Designing a helical minibinder for ribosomal protein L25

The target is L25, a protein of the 50S ribosomal subunit of Staphylococcus aureus. Its site is a surface of beta strands and adjoining loops, where nonpolar side chains lie alongside polar and charged groups.

Target sequence: MASLKSIIRQGKQTRSDLKQLRKSGKVPAVVYGYGTKNVSVKVDEVEFIKVIREVGRNGVIELGVGSKTIKVMVADYQFDPLKNQITHIDFLAINMSEDVLLKYQFN

The starting binder has 71 residues and meets this site with two helices.

Starting sequence: NDDEEREAQRKLKRIVRRFFRRFQRLVRRGAPRRVIRRLARFLLEAIENSPVGQSPEFQRIAAELRRVLAQ

Modelled complex:
């Protein structure tokens, strides 16, 4: 099991916002899980690659969201071969804290 | 709102189906037992802790996962 930090992405992001995020070495991601809610986050691409190398594609990841952690697995990720970069990640969470969900909803 | 929740539920269902296909692929390819069982436990817990687990499709998926874990 390995740890990966993330930062919540609040509000709607334009295509340009996401492009700039990727230029800074981050990957936009969405965490799906318990209940009907999801959480949009961003993670460092290099760190994500390190984590996958350590635990494998089917490993459990402790994803840090603020001061909380949630257990996730990688459902899928998208790769742009022309830019040689990961462009999006979908995570599936077993347990998503109610505080994380409420924070996302009310901001 | 209800439309956003319905869309999130649809996406979650697609993700669960994708994980199940990955599970089936690992079984077919003879992946290490611990890898197969880890994925099965994770997916079963995700199904059981969400509203998607109420559908007959995902009840059948859960039953298959339980069968594998019982071995």
């Amino acid at each position: 099991m390995a740890s990966l930090k993330s930062i919540i992405r609040q509000g709607k992001q334009t295509r340009s916002d996401l492009k700039q995020l990727r230029k800074s070495g981050k990957v936009p991601a969405v965490v799906y899980g318990y209940g009907t809610k999801n959480v949009s986050v961003k993670v460092d691409e290099v760190e994500f690659i390190k984590v996958i190398r350590e635990v494998g594609r089917n490993g459990v990841i402790e994803l840090g969201v603020g001061s909380k952690t949630i257990k996730v697995m990688v459902a899928d990720y998208q790769f742009d071969p022309l830019k040689n970069q990961i462009t999006h990640i979908d995570f599936l969470a077993i347990n998503m804290s109610e505080d994380v969900l409420l924070k996302y909803q009310f901001n | 709102n209800d439309d956003e929740e319905r869309e999130a539920q649809r996406k979650l269902k697609r993700i669960v189906r994708r994980f199940f296909r990955r599970f089936q692929r690992l079984v077919r390819r003879g992946a290490p037992r611990r890898v197969i069982r880890r994925l099965a436990r994770f997916l079963l817990e995700a199904i059981e802790n969400s509203p998607v687990g109420q559908s007959p499709e995902f009840q059948r998926i859960a039953a298959e996962l339980r069968r594998v874990l019982a071995q």

None of these binders has been made or tested, so all structures and binding effects are computed. Each design is built from and compared with the current lead, meaning the best design so far.

1. What happens with L12F, in the binder's first helix? Result: Predicted binding is improved. Leucine rests against target Y32 and G33, whereas phenylalanine reaches target G35 and L92. Binder Q9 also gains a backbone hydrogen bond to target G35. The larger ring may bridge loop and strand better. This becomes the current lead.

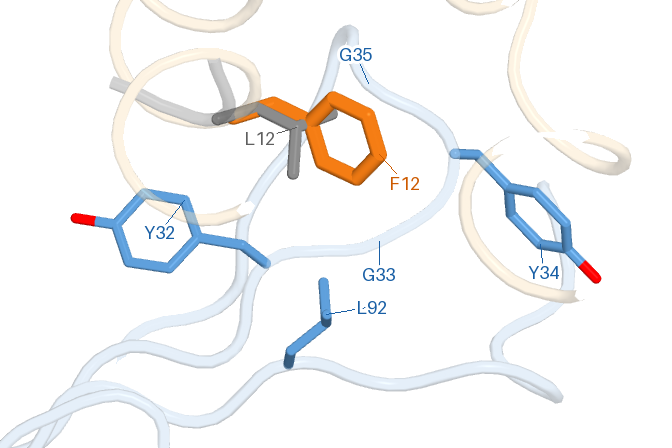
L12F near target Y32, G33, G35 and L92, with the old side chain gray, the new one orange and target residues blue. Only one of the repeated predictions is pictured each time, with dashes for its possible hydrogen bonds; only those that persist from model to model count as bonds in the text.

2. How does R22Q, further along that helix, fare? Result: It is strongly disfavored by the calculation. Despite the like charge of target R57, arginine hydrogen-bonds to target N58 and the backbones of R57, V74 and A75. With glutamine, the binder cannot be placed reliably, perhaps because the shorter side chain cannot span this network.

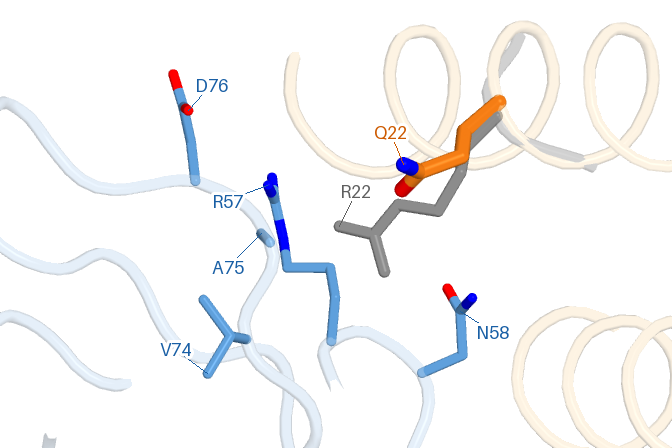
R22Q overlaid on the earlier pose, near target R57, N58, V74 and A75.

3. What does F42Y do in the second helix? Result: It is predicted to weaken binding greatly. Phenylalanine touches target V60, K71, V72, M73, L92 and I94. Tyrosine retains only V60 and I94, and the binder shifts. The added hydroxyl probably fits poorly in this largely nonpolar patch.

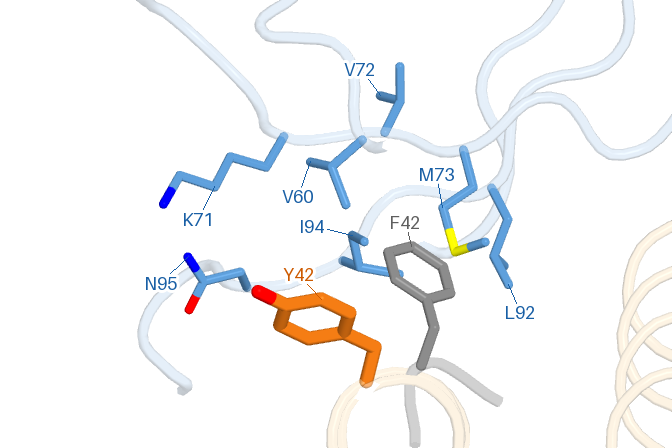
F42Y among target V60, M73, L92 and I94.

4. What follows from R18K, which keeps a positive charge in the first helix? Result: The calculation favors it. Both side chains form a salt bridge with target D76, and binder A8 gains contact with target K37. These small differences do not clearly explain the gain. The current lead now carries L12F and R18K.

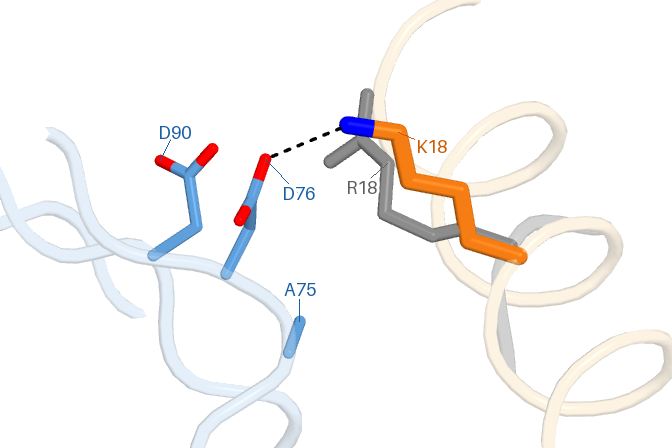
R18K beside target A75, D76 and D90.

5. What if F12S puts serine in the first helix? Result: Predicted binding is sharply reduced. The current lead's ring covers target Y32, G33, G35 and L92, while serine only grazes the first two. Binder Q9 also loses its backbone hydrogen bond. A small polar group seems unable to fill this space.

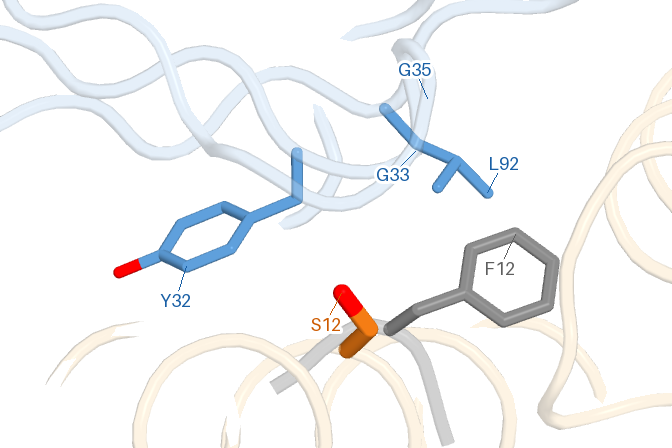
F12S near target Y32, G33, G35 and L92.

6. How does Q9L, early in the first helix, compare? Result: It is predicted to weaken binding. Leucine lies against target G35 and T36, but the backbone hydrogen bond to G35 disappears. Leucine has the same backbone groups as glutamine, so a local shift may be responsible, costing more here than the new packing returns.

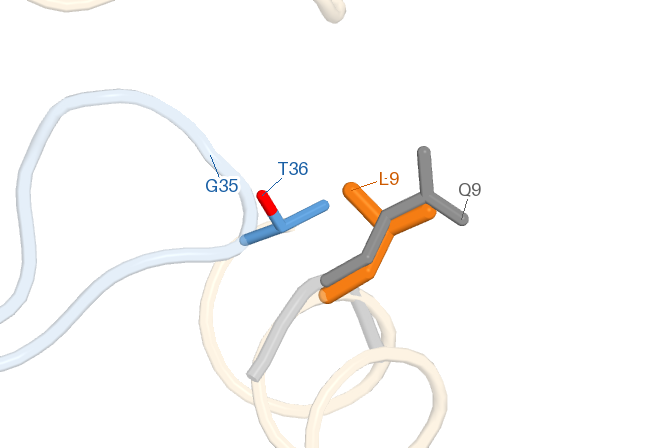
Q9L beside target G35 and T36.

7. What comes of A46F in the second helix? Result: The calculation strongly disfavors it. Alanine sits against target L92, and with phenylalanine no dependable binding arrangement emerges. The helix probably approaches too closely here to admit a ring.

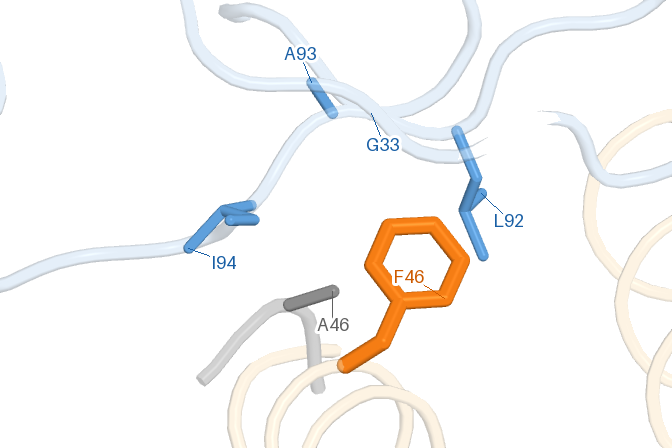
A46F near target G33, L92, A93 and I94.

8. What do F12L and F19K do together in the first helix? Result: Predicted binding falls steeply, and the binder's placement becomes uncertain. Binder F12 had covered target Y32, G33, G35 and L92, and binder F19 had touched target M73, V74, A75 and L92. Burying lysine's charge could add to the cost of undoing design 1, but F19K is not assessed alone.

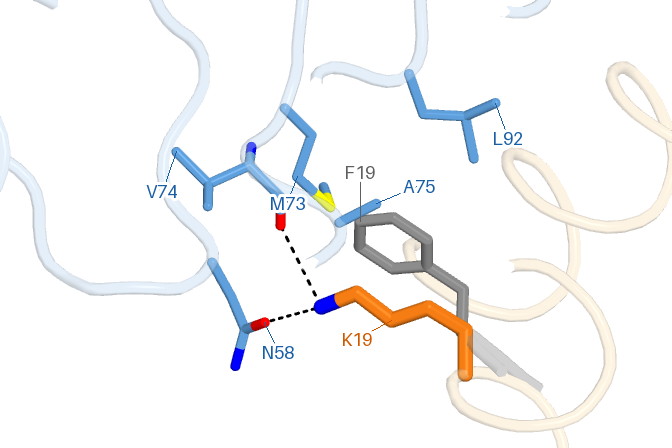
F19K near target M73, V74, A75 and L92.

9. What about E4H with F42Y, one change in each helix? Result: The pair is predicted to weaken binding greatly. Glutamate only brushes target T36, and histidine makes no lasting contact. Tyrosine keeps target V60, M73 and I94 but loses K71, V72, L92 and A93. Design 3 suggests that F42Y is enough to explain the drop.

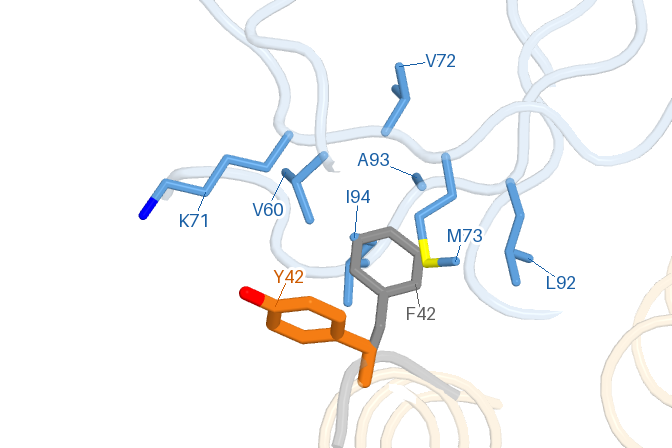
F42Y amid target V60, K71, M73, L92 and I94.

10. How does F12M, a flexible nonpolar replacement in the first helix, fare? Result: Predicted binding is reduced. Methionine retains target L92 but gives up Y32, G33 and G35, and binder Q9 and N49 lose hydrogen bonds to the target backbone. The ring's broad shape appears to matter as well as its nonpolar character.

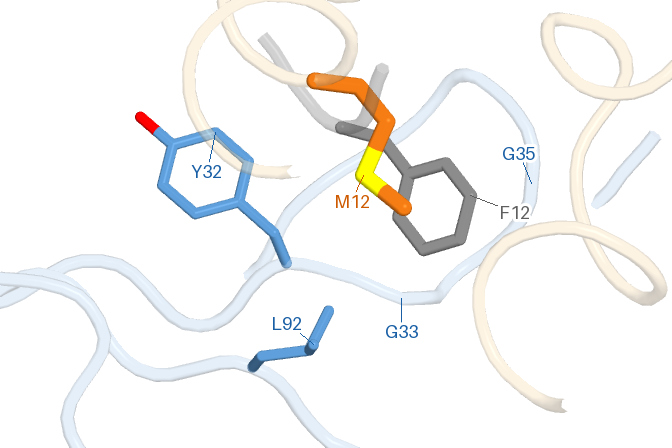
F12M near target Y32, G33, G35 and L92.

11. What happens with F19V in the first helix? Result: It is predicted to strengthen binding. Valine keeps target A75 and L92 while releasing M73 and V74, and binder Q9 and F12 lose their links to target G35. These losses do not explain the gain, though a compact nonpolar residue may seat more easily. F19V joins the current lead.

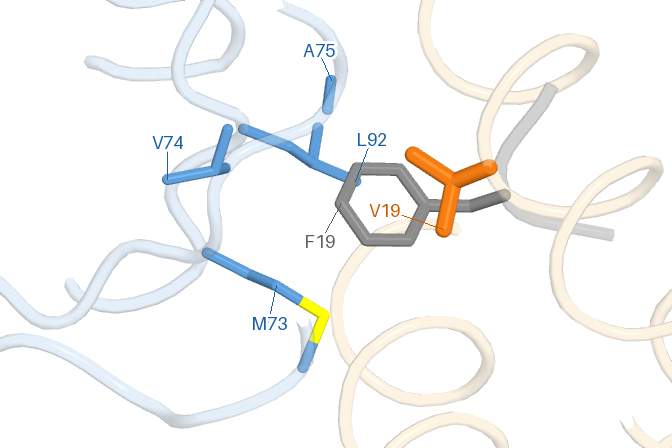
F19V beside target M73, V74, A75 and L92.

12. What does R22Q do now that binder V19 lies one turn away? Result: It is disfavored by the calculation. Glutamine keeps a hydrogen bond to target N58 but lacks arginine's bonds to the backbones of target V74 and A75. Arginine's reach and multiple donors again seem useful.

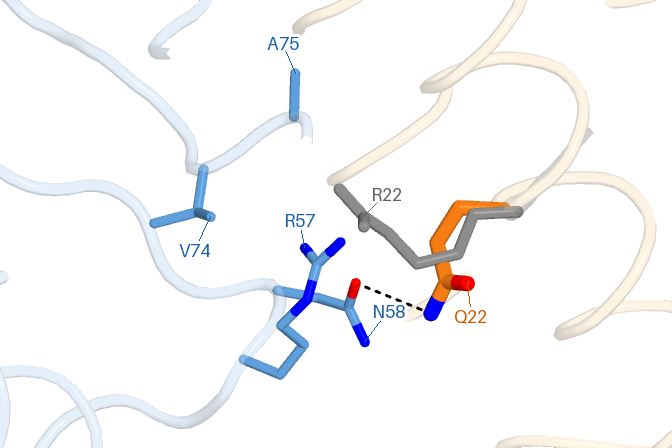
R22Q near target R57, N58, V74 and A75.

13. How do E5L in the first helix and L43E in the second fare together? Result: Predicted binding is greatly reduced. Binder E5 rests on target T36, whereas its replacement only skims G35 and T36. Binder position 43 loses its faint contact with target L92, and binder R22 loses its bond to target A75. A charge at 43 might disturb the binder's own packing, but the two effects cannot be separated.

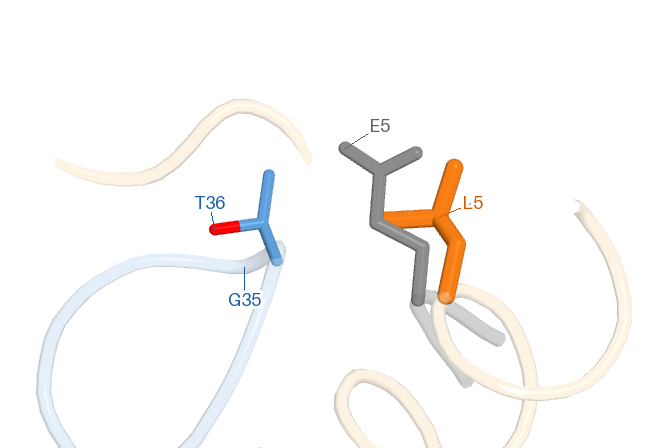
E5L beside target G35 and T36.

14. What is the effect of V35E in the second helix? Result: Predicted binding is essentially unchanged. Glutamate preserves valine's contact with target N58 and adds a hydrogen bond to it. The cost of stripping water from the charged group may offset that bond. The current lead keeps valine.

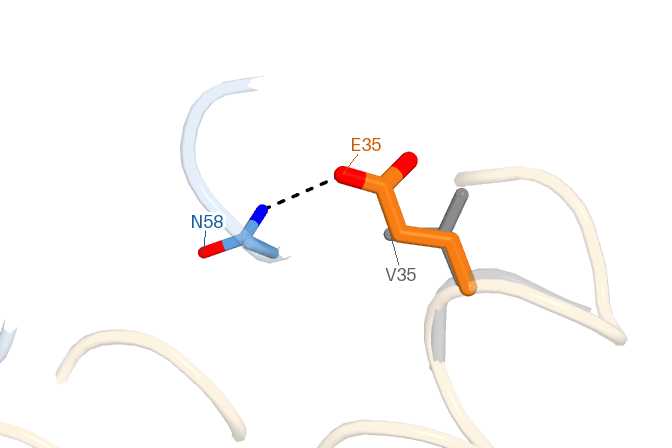
V35E beside target N58.

15. What if Q9L in the first helix is paired with L39V in the second? Result: The calculation favors the pair. Binder L9 and F12 gain contact with target G35, while V39 keeps target M73 and adds N58. Unlike in design 6, binder Q9 has no stable contact to lose, which may make leucine more acceptable. Neither change can take sole credit, and both enter the current lead.

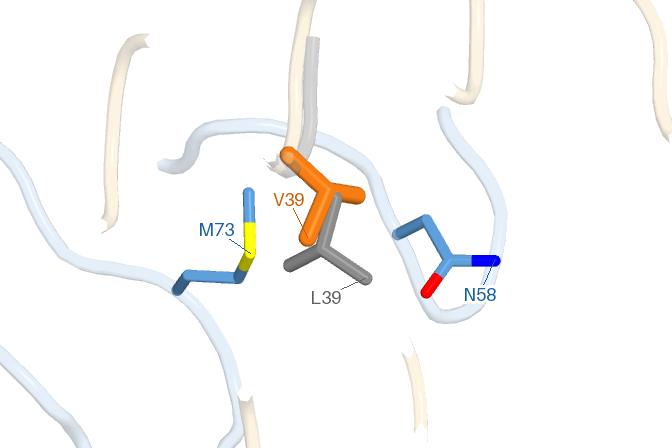
L39V near target N58 and M73.

16. How does L43F in the second helix compare? Result: It is predicted to weaken binding substantially. Either residue only grazes target L92, but binder L9, I15 and V39 lose their contacts with target G35, L92 and M73, respectively. The ring may disturb how the helices sit together.

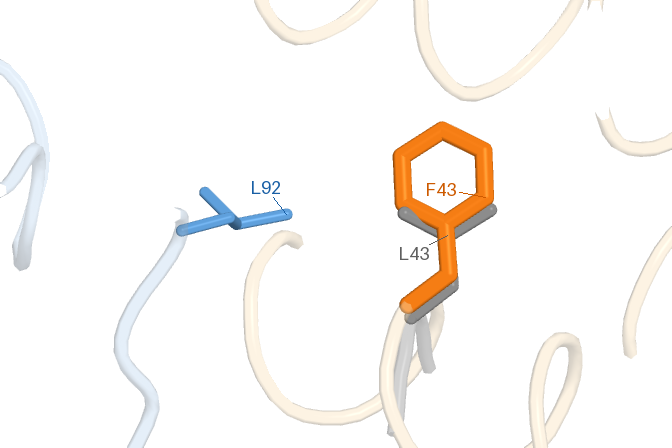
L43F beside target L92.

17. What does R22L do in the first helix? Result: It is strongly disfavored by the calculation, and no reliable bound position is found. Leucine's side chain cannot replace arginine's hydrogen bonds to target N58 and the V74 backbone, which probably help orient the binder.

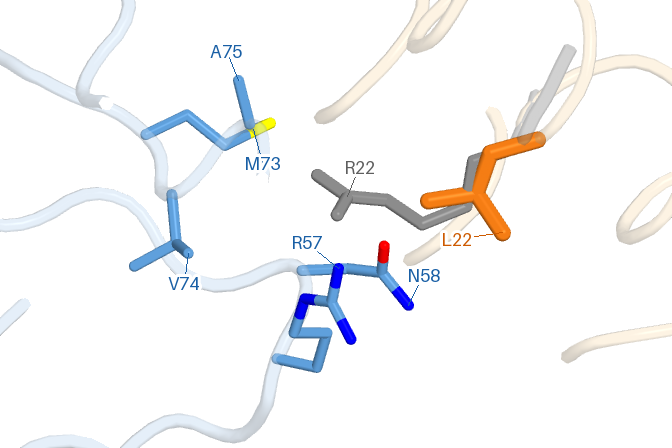
R22L overlaid on the earlier pose, near target R57, N58, V74 and A75.

Design 15 is the best overall. It carries Q9L, L12F, R18K, F19V and L39V, its interface is modelled with confidence, and its predicted binding is greatly improved over the start.

Final sequence: NDDEEREALRKFKRIVRKVFRRFQRLVRRGAPRRVIRRVARFLLEAIENSPVGQSPEFQRIAAELRRVLAQ

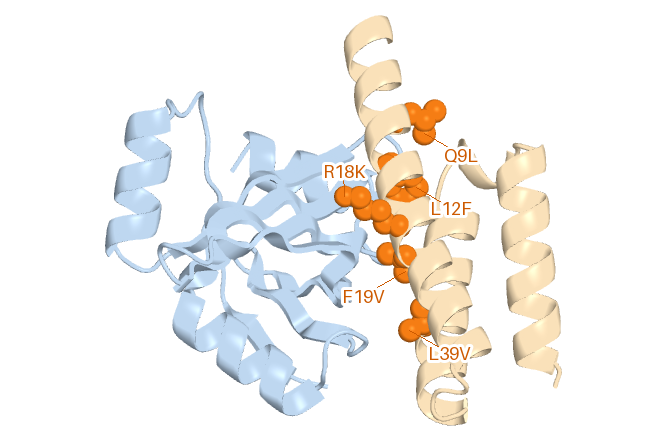
The final complex, with the target pale blue, the binder pale orange and side chains that differ from the start as orange spheres.

Against this target, the predictions favor two phenylalanines on the binder: F12 across target Y32, G33, G35 and L92, and F42 on the patch around target V60, M73, L92 and I94. They also favor binder R22, which hydrogen-bonds to target N58 and the V74 backbone, and lysine over arginine at binder 18, opposite target D76.

Compact nonpolar residues are preferred at binder 19 and 46, where valine and alanine meet target L92. Binder L9 and V39 are supported only as a pair, and L43 is best retained despite its faint target contact. On the binder, the predictions argue against smaller side chains at 12, glutamine or leucine at 22, a hydroxyl on the ring at 42, and phenylalanine at 43 or 46. Charges at 19 and 43 are also suspect, although each appears only alongside another change.